# Shaping a nanobody interface on a cyanobacterial DUF2605 protein

An aspartate stood out among the leucines and aromatic rings of a mostly helical site on the target, a DUF2605 domain-containing protein from Cyanophyceae. A nanobody against this site was altered by one or two substitutions at a time, and each design was compared with the current lead. All structures and binding outcomes here were computed rather than measured.

Target sequence: MVPAEIPNDPELLKTILAPLLDDFSYWFERSLSALKKEQLSFMSPQEQETFMERIQQAQAEVNATKSLFNATGGHAGIEMKVLMPWHQLVRECWGVAQKNRQSKTS

Starting nanobody: EVQLVESGGGLVQPGGSLTLSCAASGSNFSFYIMAWYRQAPGKKRELVAGITNFGRTGYMDSVKGRFTISRDNAKNSVYLQMNSLRAEDTAVYYCAAIDWEDLSKIYWGQGTLVTVSS

Predicted complex (target, then binder):
């Protein structure tokens, strides 16, 4: 078995953390923009607003983390597990976008 | 869980080029961070290049400008284009997938040998 040192490797974290935070910011912004333009057919207005609020909160958290990482020169000690809820939310956003595309073609 | 199979290794002269490929199966490829590592004889395995879910890349300093990592989520594949190869690039190259749900898990391919020699 190859050791599981790579997620804890400081060089890996420095290499991919800033790109990952930028990716989260990008996808949350794009998702919010799309949701503001269109009421989805498979969500009530309340469900869609709640979903948008979850994304807005995550975006604020990502922005705060980017600021901390930048202020410490990349030495904040942020672990990959802190990022997991944002990754899951991006997956939800993609699933919603995919479902919306499918509902328009049927 | 994902299974990775590398290909494209071989013998090449200094200054030459190779393209490594890594085919993934068994899971949702688009949600993994993908990377290439290498291990030369007698040395520790070292990161060469990484690529996020969304295509942003990072490289070790010694390969910047010479190597390019890319991914094709439709083909469940990641690539390493290696140009201007040097003797010190000789190593077994491994494809790796980093699992967001368990960051202690790294899925490794079997490795593909790259030999840079005249």
């Amino acid at each position: 078995m190859v050791p599981a040192e790579i997620p804890n490797d400081p060089e890996l974290l420095k290499t991919i953390l800033a790109p990952l935070l930028d990716d989260f910011s990008y996808w949350f912004e794009r998702s919010l923009s799309a949701l503001k333009k269109e009421q989805l057919s498979f969500m009530s207005p309340q469900e869609q607003e709640t979903f948008m609020e979850r994304i807005q909160q995550a975006q604020a958290e990502v922005n705060a983390t980017k600021s901390l990482f930048n202020a410490t020169g990349g030495h904040a000690g942020i672990e990959m597990k802190v990022l997991m809820p944002w990754h899951q939310l991006v997956r939800e956003c993609w699933g919603v976008a995919q479902k919306n595309r499918q509902s328009k073609t049927s | 869980e994902v299974q990775l199979v590398e290909s494209g290794g071989g013998l090449v002269q200094p200054g030459g080029s190779l393209t490594l490929s890594c085919a993934a199966s068994g899971s949702n490829f688009s949600f993994y961070i993908m990377a290439w590592y290498r291990q030369a004889p007698g040395k520790k395995r070292e990161l060469v290049a990484g690529i996020t879910n969304f295509g942003r890349t990072g490289y070790m300093d010694s390969v910047k400008g010479r190597f390019t990592i890319s991914r094709d989520n439709a083909k469940n594949s990641v690539y390493l284009q290696m140009n201007s190869l040097r003797a010190e690039d000789t190593a077994v190259y491994y494809c790796a997938a980093i699992d967001w749900e368990d960051l202690s898990k790294i899925y490794w391919g079997q490795g593909t040998l790259v030999t840079v020699s005249s």

Residues are numbered sequentially along each chain, not by an antibody scheme. In the starting model, the nanobody's CDR2 gathered around that aspartate, Asp23, while CDR3 reached a hydrophobic patch beside the target's His87.

## Contact residues across the CDR loops

The CDR2 substitution T52F came out behind the starting design in the prediction. The binder's Thr52 had rested against target Pro19 and Leu20 and hydrogen-bonded to Asp23. Phenylalanine is much bulkier and has no hydroxyl, either of which may have mattered, but the variant could not be placed reliably on the target.

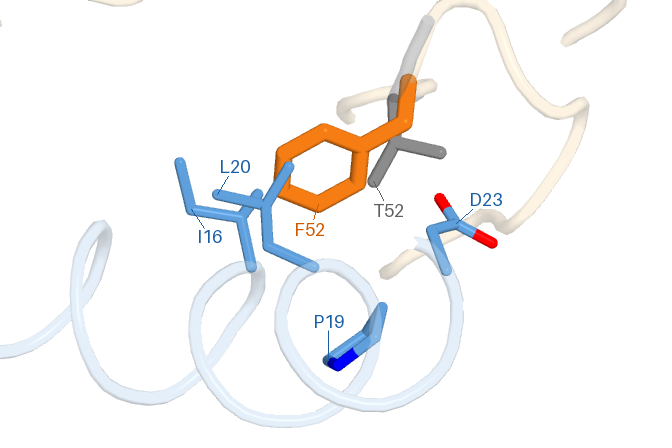
T52F laid onto the earlier pose, with the old side chain gray, the new one orange and target Ile16, Pro19, Leu20 and Asp23 blue. Each close-up shows one of several predicted models, with close polar atoms joined by dashes; only those that persist from model to model count as bonds in the text.

With W100Q in CDR3, predicted affinity was lower. The tryptophan had lain against target Leu20, Phe24, Met80, Leu83 and His87, with a hydrogen bond to the histidine. Glutamine is smaller and more polar, and its own contacts remained unknown because the modelled complex was uncertain.

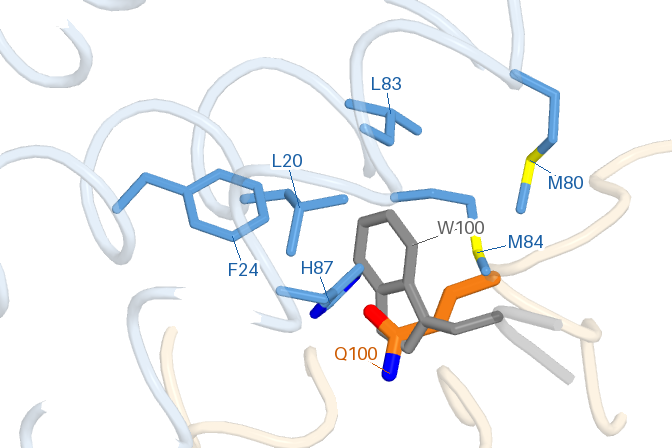
W100Q among target Leu20, Phe24, Met80, Leu83 and His87.

The design carrying I33F in CDR1 was inferior by the score. The binder's Ile33 had touched target Ile16 and Leu20. Phenylalanine kept the hydrophobic character, so its size or shape may have been the difficulty, though no dependable pose emerged to confirm this.

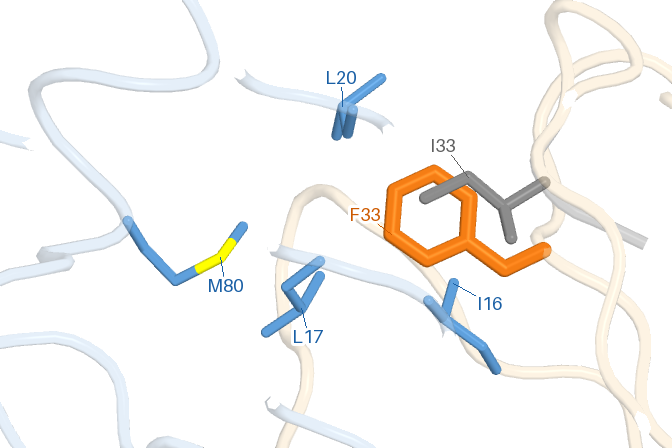
I33F beside target Ile16, Leu17, Leu20 and Met80.

For R56K in CDR2, the predicted effect was negative. Arginine had run along target Pro19, Asp22 and Asp23, forming a salt bridge with Asp23. Lysine preserved the positive charge, yet the binder's placement became uncertain, suggesting that charge alone did not define a good fit here.

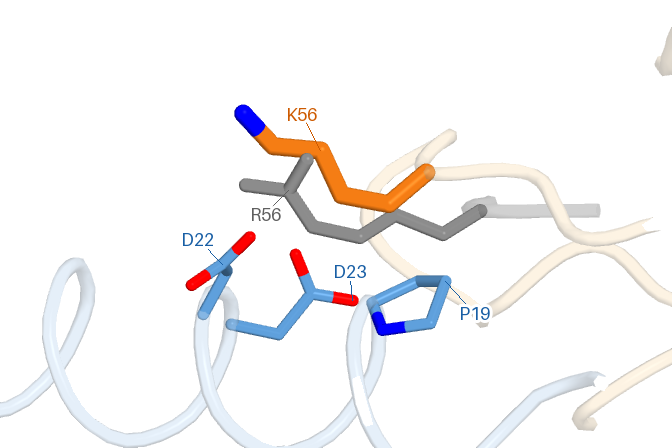
R56K near target Pro19, Asp22 and Asp23.

In CDR1, F31I lowered predicted affinity. The phenylalanine had leaned on target His87 and Arg91, whose flat groups can pair well with an aromatic ring. A branched isoleucine might match them less well, but its model was too uncertain to tell.

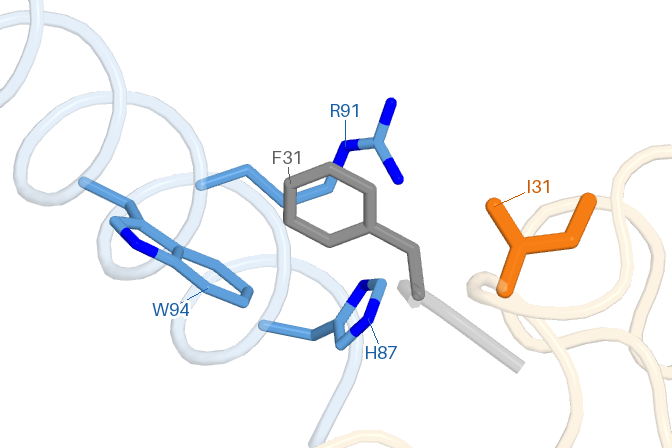
F31I with target His87, Arg91 and Trp94.

The T52A design fell behind in the prediction. Alanine removed the hydroxyl that had bonded to target Asp23, and no trustworthy pose resulted. Since both a large and a small nonpolar replacement had fared worse, threonine's compact shape and hydrogen bond probably suited this spot.

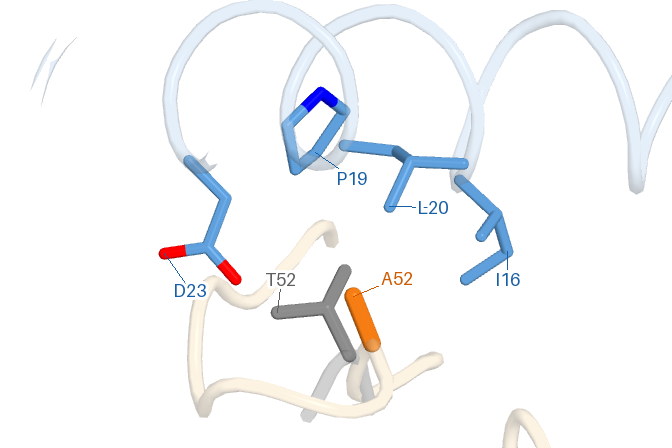
T52A with target Ile16, Pro19, Leu20 and Asp23.

Also in CDR2, F54S had a negative predicted effect. The ring had contacted target Asp23, Val90 and Trp94, whereas the serine variant had no well-defined binding mode. A plausible cost was the loss of nonpolar surface against the valine and tryptophan.

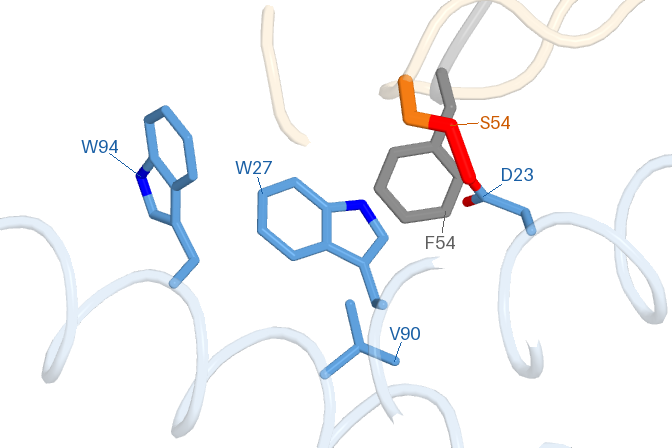
F54S facing target Asp23, Trp27, Val90 and Trp94.

With W100R, the design came out far ahead in the prediction and replaced the starting nanobody as the current lead. Arginine gave up tryptophan's hydrophobic contacts but stayed against target His87, with a backbone hydrogen bond to it. Elsewhere, binder Glu101 gained contact with target Met84, and binder Leu103 with target Leu17, while binder Phe31 and Ile33 lost touch with target Arg91 and Leu20, respectively.

The new arginine also lay near target Arg91, normally an unfavorable pairing of like charges, so its own contacts did not readily explain the gain. CDR3 may have settled better as a whole, although W100Q showed that merely removing tryptophan was not enough.

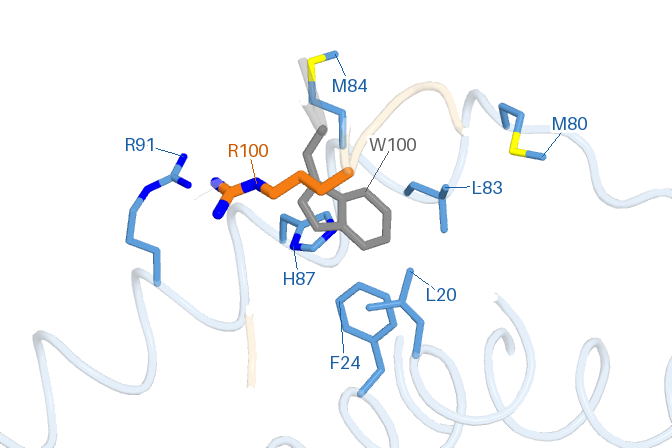
W100R amid target Leu20, Phe24, Met80, His87 and Arg91.

## CDR3 at the hydrophobic patch

On this lead, L103R made predicted affinity far lower. The binder's Leu103 had nestled among target Leu17, Met80 and Leu83. The variant could not be positioned with confidence, but burying a charge among those nonpolar side chains would probably be costly.

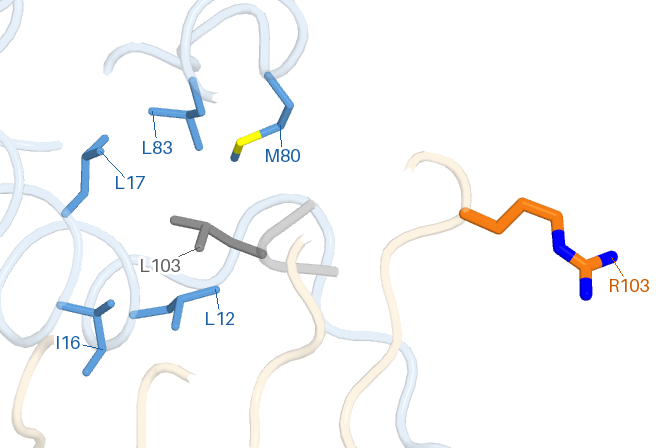
L103R laid onto the earlier pose, near target Leu17, Met80 and Leu83.

The L103I design was far inferior by the score. Isoleucine matches leucine in size and hydrophobicity but branches closer to the backbone. With no reliable complex to inspect, the tentative inference was that the patch around target Leu17 and Met80 was sensitive to shape as well as polarity.

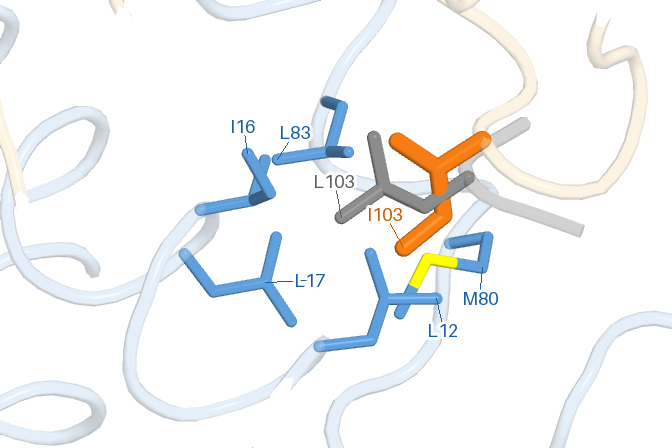
L103I with target Leu12, Ile16, Leu17, Met80 and Leu83.

## Around the target's Asp23 and His87

The predicted effect of R56S was positive, and it joined W100R in the current lead. Serine replaced the salt bridge to target Asp23 with a hydrogen bond and dropped the contact with Asp22. Given the result with lysine, a short hydroxyl side chain may have satisfied the aspartate at less cost than holding a long, flexible cation in place.

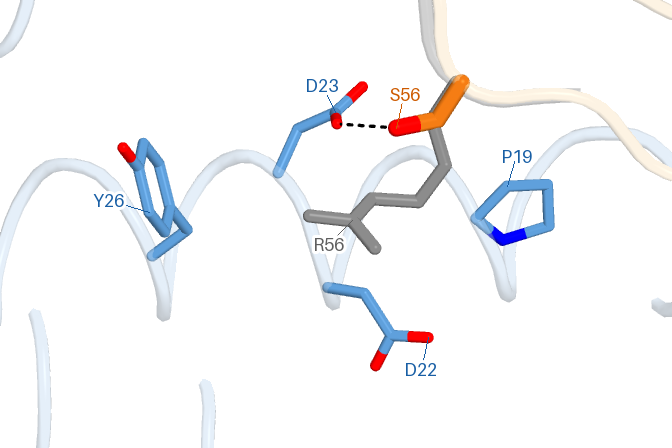
R56S beside target Pro19, Asp22, Asp23 and Tyr26.

The pair F54H+E101H came out far behind in the prediction. In the lead, binder Phe54 had contacted target Leu20, Asp23, Phe24, Trp27, His87, Val90 and Trp94. Histidine there instead hydrogen-bonded to Asp23 and met Tyr26 and Trp27, while binder position 101 moved from target Met84 to Arg91.

The whole pose shifted. New contacts included a salt bridge from binder Arg100 to target Asp23, but binder Ser56 lost its hydrogen bond and Leu103 left target Leu17 and Leu83. Poorer hydrophobic packing was a likely cause, though neither substitution could be blamed alone.

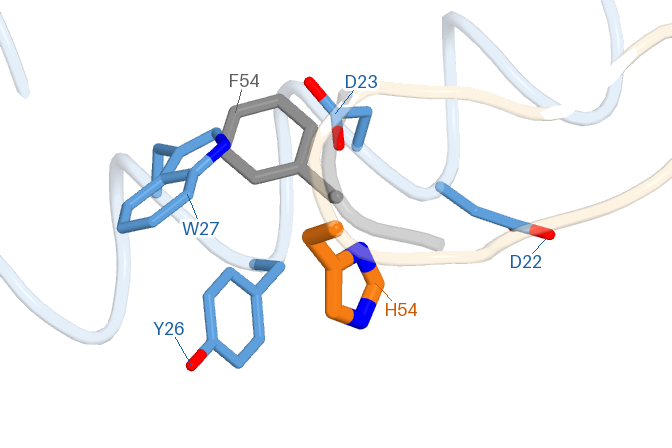
F54H with the old binder laid onto the new pose, near target Asp22, Asp23, Tyr26 and Trp27.

Predicted affinity was higher with E101Y, which was carried forward. Glutamate had touched target Met84, and tyrosine reached both Met84 and His87. Binder Asn53 gained a hydrogen bond to His87 as Arg100 lost its backbone bond there, and binder Trp108 parted from target Pro3. The aromatic ring probably offered the methionine and histidine a better surface than a carboxylate had.

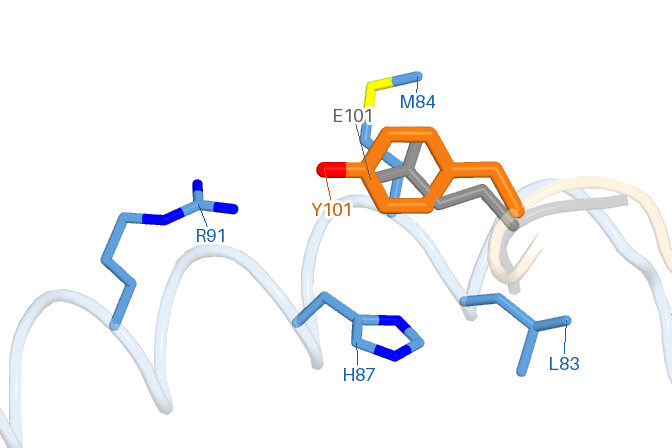
E101Y next to target Leu83, Met84, His87 and Arg91.

The design with R100S+Y101I was inferior to this lead by the score. Where arginine had pressed against target His87, serine only grazed Leu20, Leu83 and His87. Isoleucine kept target Met84 but lost the histidine. Reduced coverage of His87 may have outweighed any relief of repulsion from Arg91, although the two substitutions' effects could not be separated.

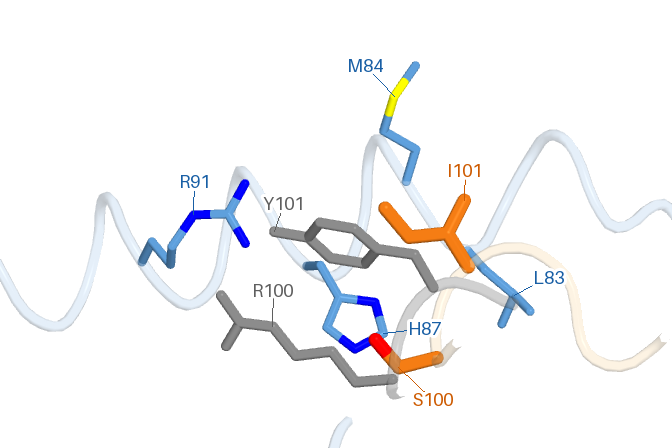
R100S+Y101I with target Leu83, Met84, His87 and Arg91.

For Y101K, the predicted effect was strongly negative. Lysine retained target Met84 but not His87. Binder Asn53 also lost its bond to His87, and Leu103 its contact with target Leu83. New contacts from binder Tyr37, Met60 and Ile98 to target Asp9, Glu11 and Leu12 did not compensate. Losing the ring probably hurt, as might adding another positive charge in the region of target Arg91.

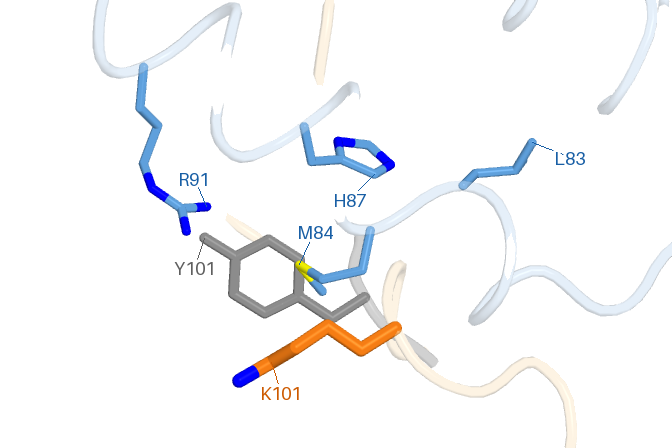
Y101K near target Leu83, Met84, His87 and Arg91.

## The nonpolar surfaces beneath CDR3 and CDR2

The L103F+K105I design was superior by the score and became the current lead. Leucine had contacted target Leu17, Met80 and Leu83, whereas phenylalanine spread across Leu13, Ile16, Leu17, Leu20 and Met80. Binder Tyr37 gained a hydrogen bond to target Asp9, Thr52 took over from Ile33 against target Ile16, and Asn53 lost its bond to target His87.

Neither lysine nor isoleucine at binder position 105 made a lasting target contact. The ring's broader packing was therefore the more obvious explanation, but an indirect contribution from K105I could not be excluded.

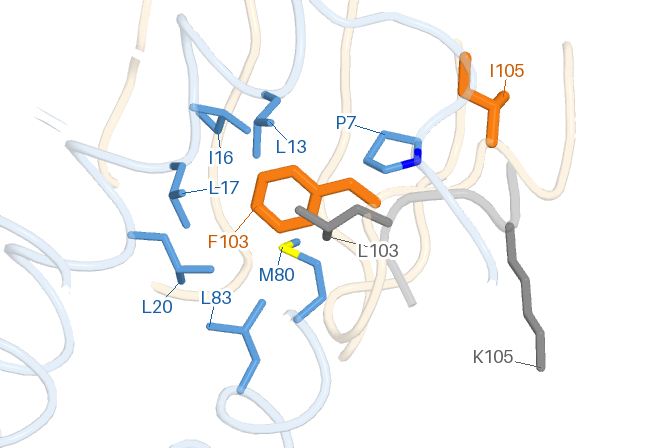
L103F+K105I with target Leu13, Ile16, Leu17, Leu20 and Met80.

With F54V+S56R, predicted affinity was far lower. Valine kept only target Asp23 and Trp94 from phenylalanine's wide footprint, while arginine restored the salt bridge to Asp23. The smaller side chain probably left the aromatic pocket underfilled. Arginine had also been less favorable than serine earlier, so both substitutions may have contributed.

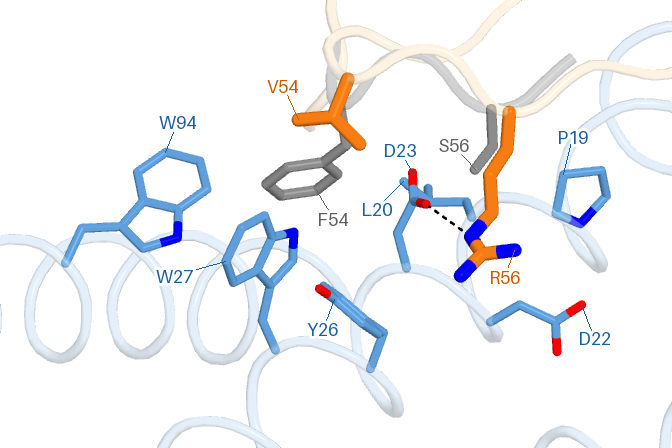
F54V+S56R among target Pro19, Asp22, Asp23, Trp27 and Trp94.

## The interface as a whole

The best design overall carried R56S+W100R+E101Y+L103F+K105I. It came out far ahead of the starting nanobody in the prediction, and its interface was modelled with confidence.

Final nanobody: EVQLVESGGGLVQPGGSLTLSCAASGSNFSFYIMAWYRQAPGKKRELVAGITNFGSTGYMDSVKGRFTISRDNAKNSVYLQMNSLRAEDTAVYYCAAIDRYDFSIIYWGQGTLVTVSS

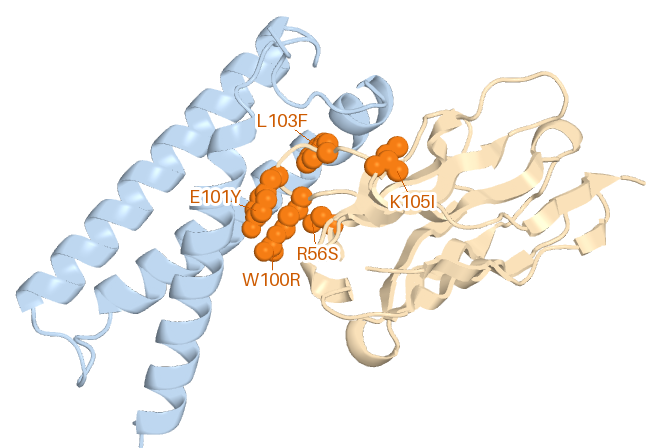
The whole final complex, with the target pale blue, the binder pale orange and side chains that differ from the start as orange spheres.

The predictions favored aromatic binder side chains on the target's nonpolar surfaces: Phe54 among target Phe24, Trp27, Val90 and Trp94; Tyr101 against target Met84 and His87; and Phe103, tested only together with Ile105, on the leucine-rich patch beside target Met80. Target Asp23 was best served by the small hydroxyl side chains of binder Thr52 and Ser56. At binder position 100, arginine against His87 was preferred to tryptophan or glutamine despite the nearby positive charge. Framework residues Tyr37, Leu47 and Met60 added contacts near the target's N-terminus but were never varied.

The predictions argued against shrinking the binder's Phe54, removing the hydroxyl at 52, and placing lysine at 56 or 101 or arginine at 103. Even the hydrophobic exchanges F31I, I33F and L103I were disfavored, suggesting that this target wanted nonpolar side chains of the appropriate shape, with compact hydrogen-bond donors at its aspartate.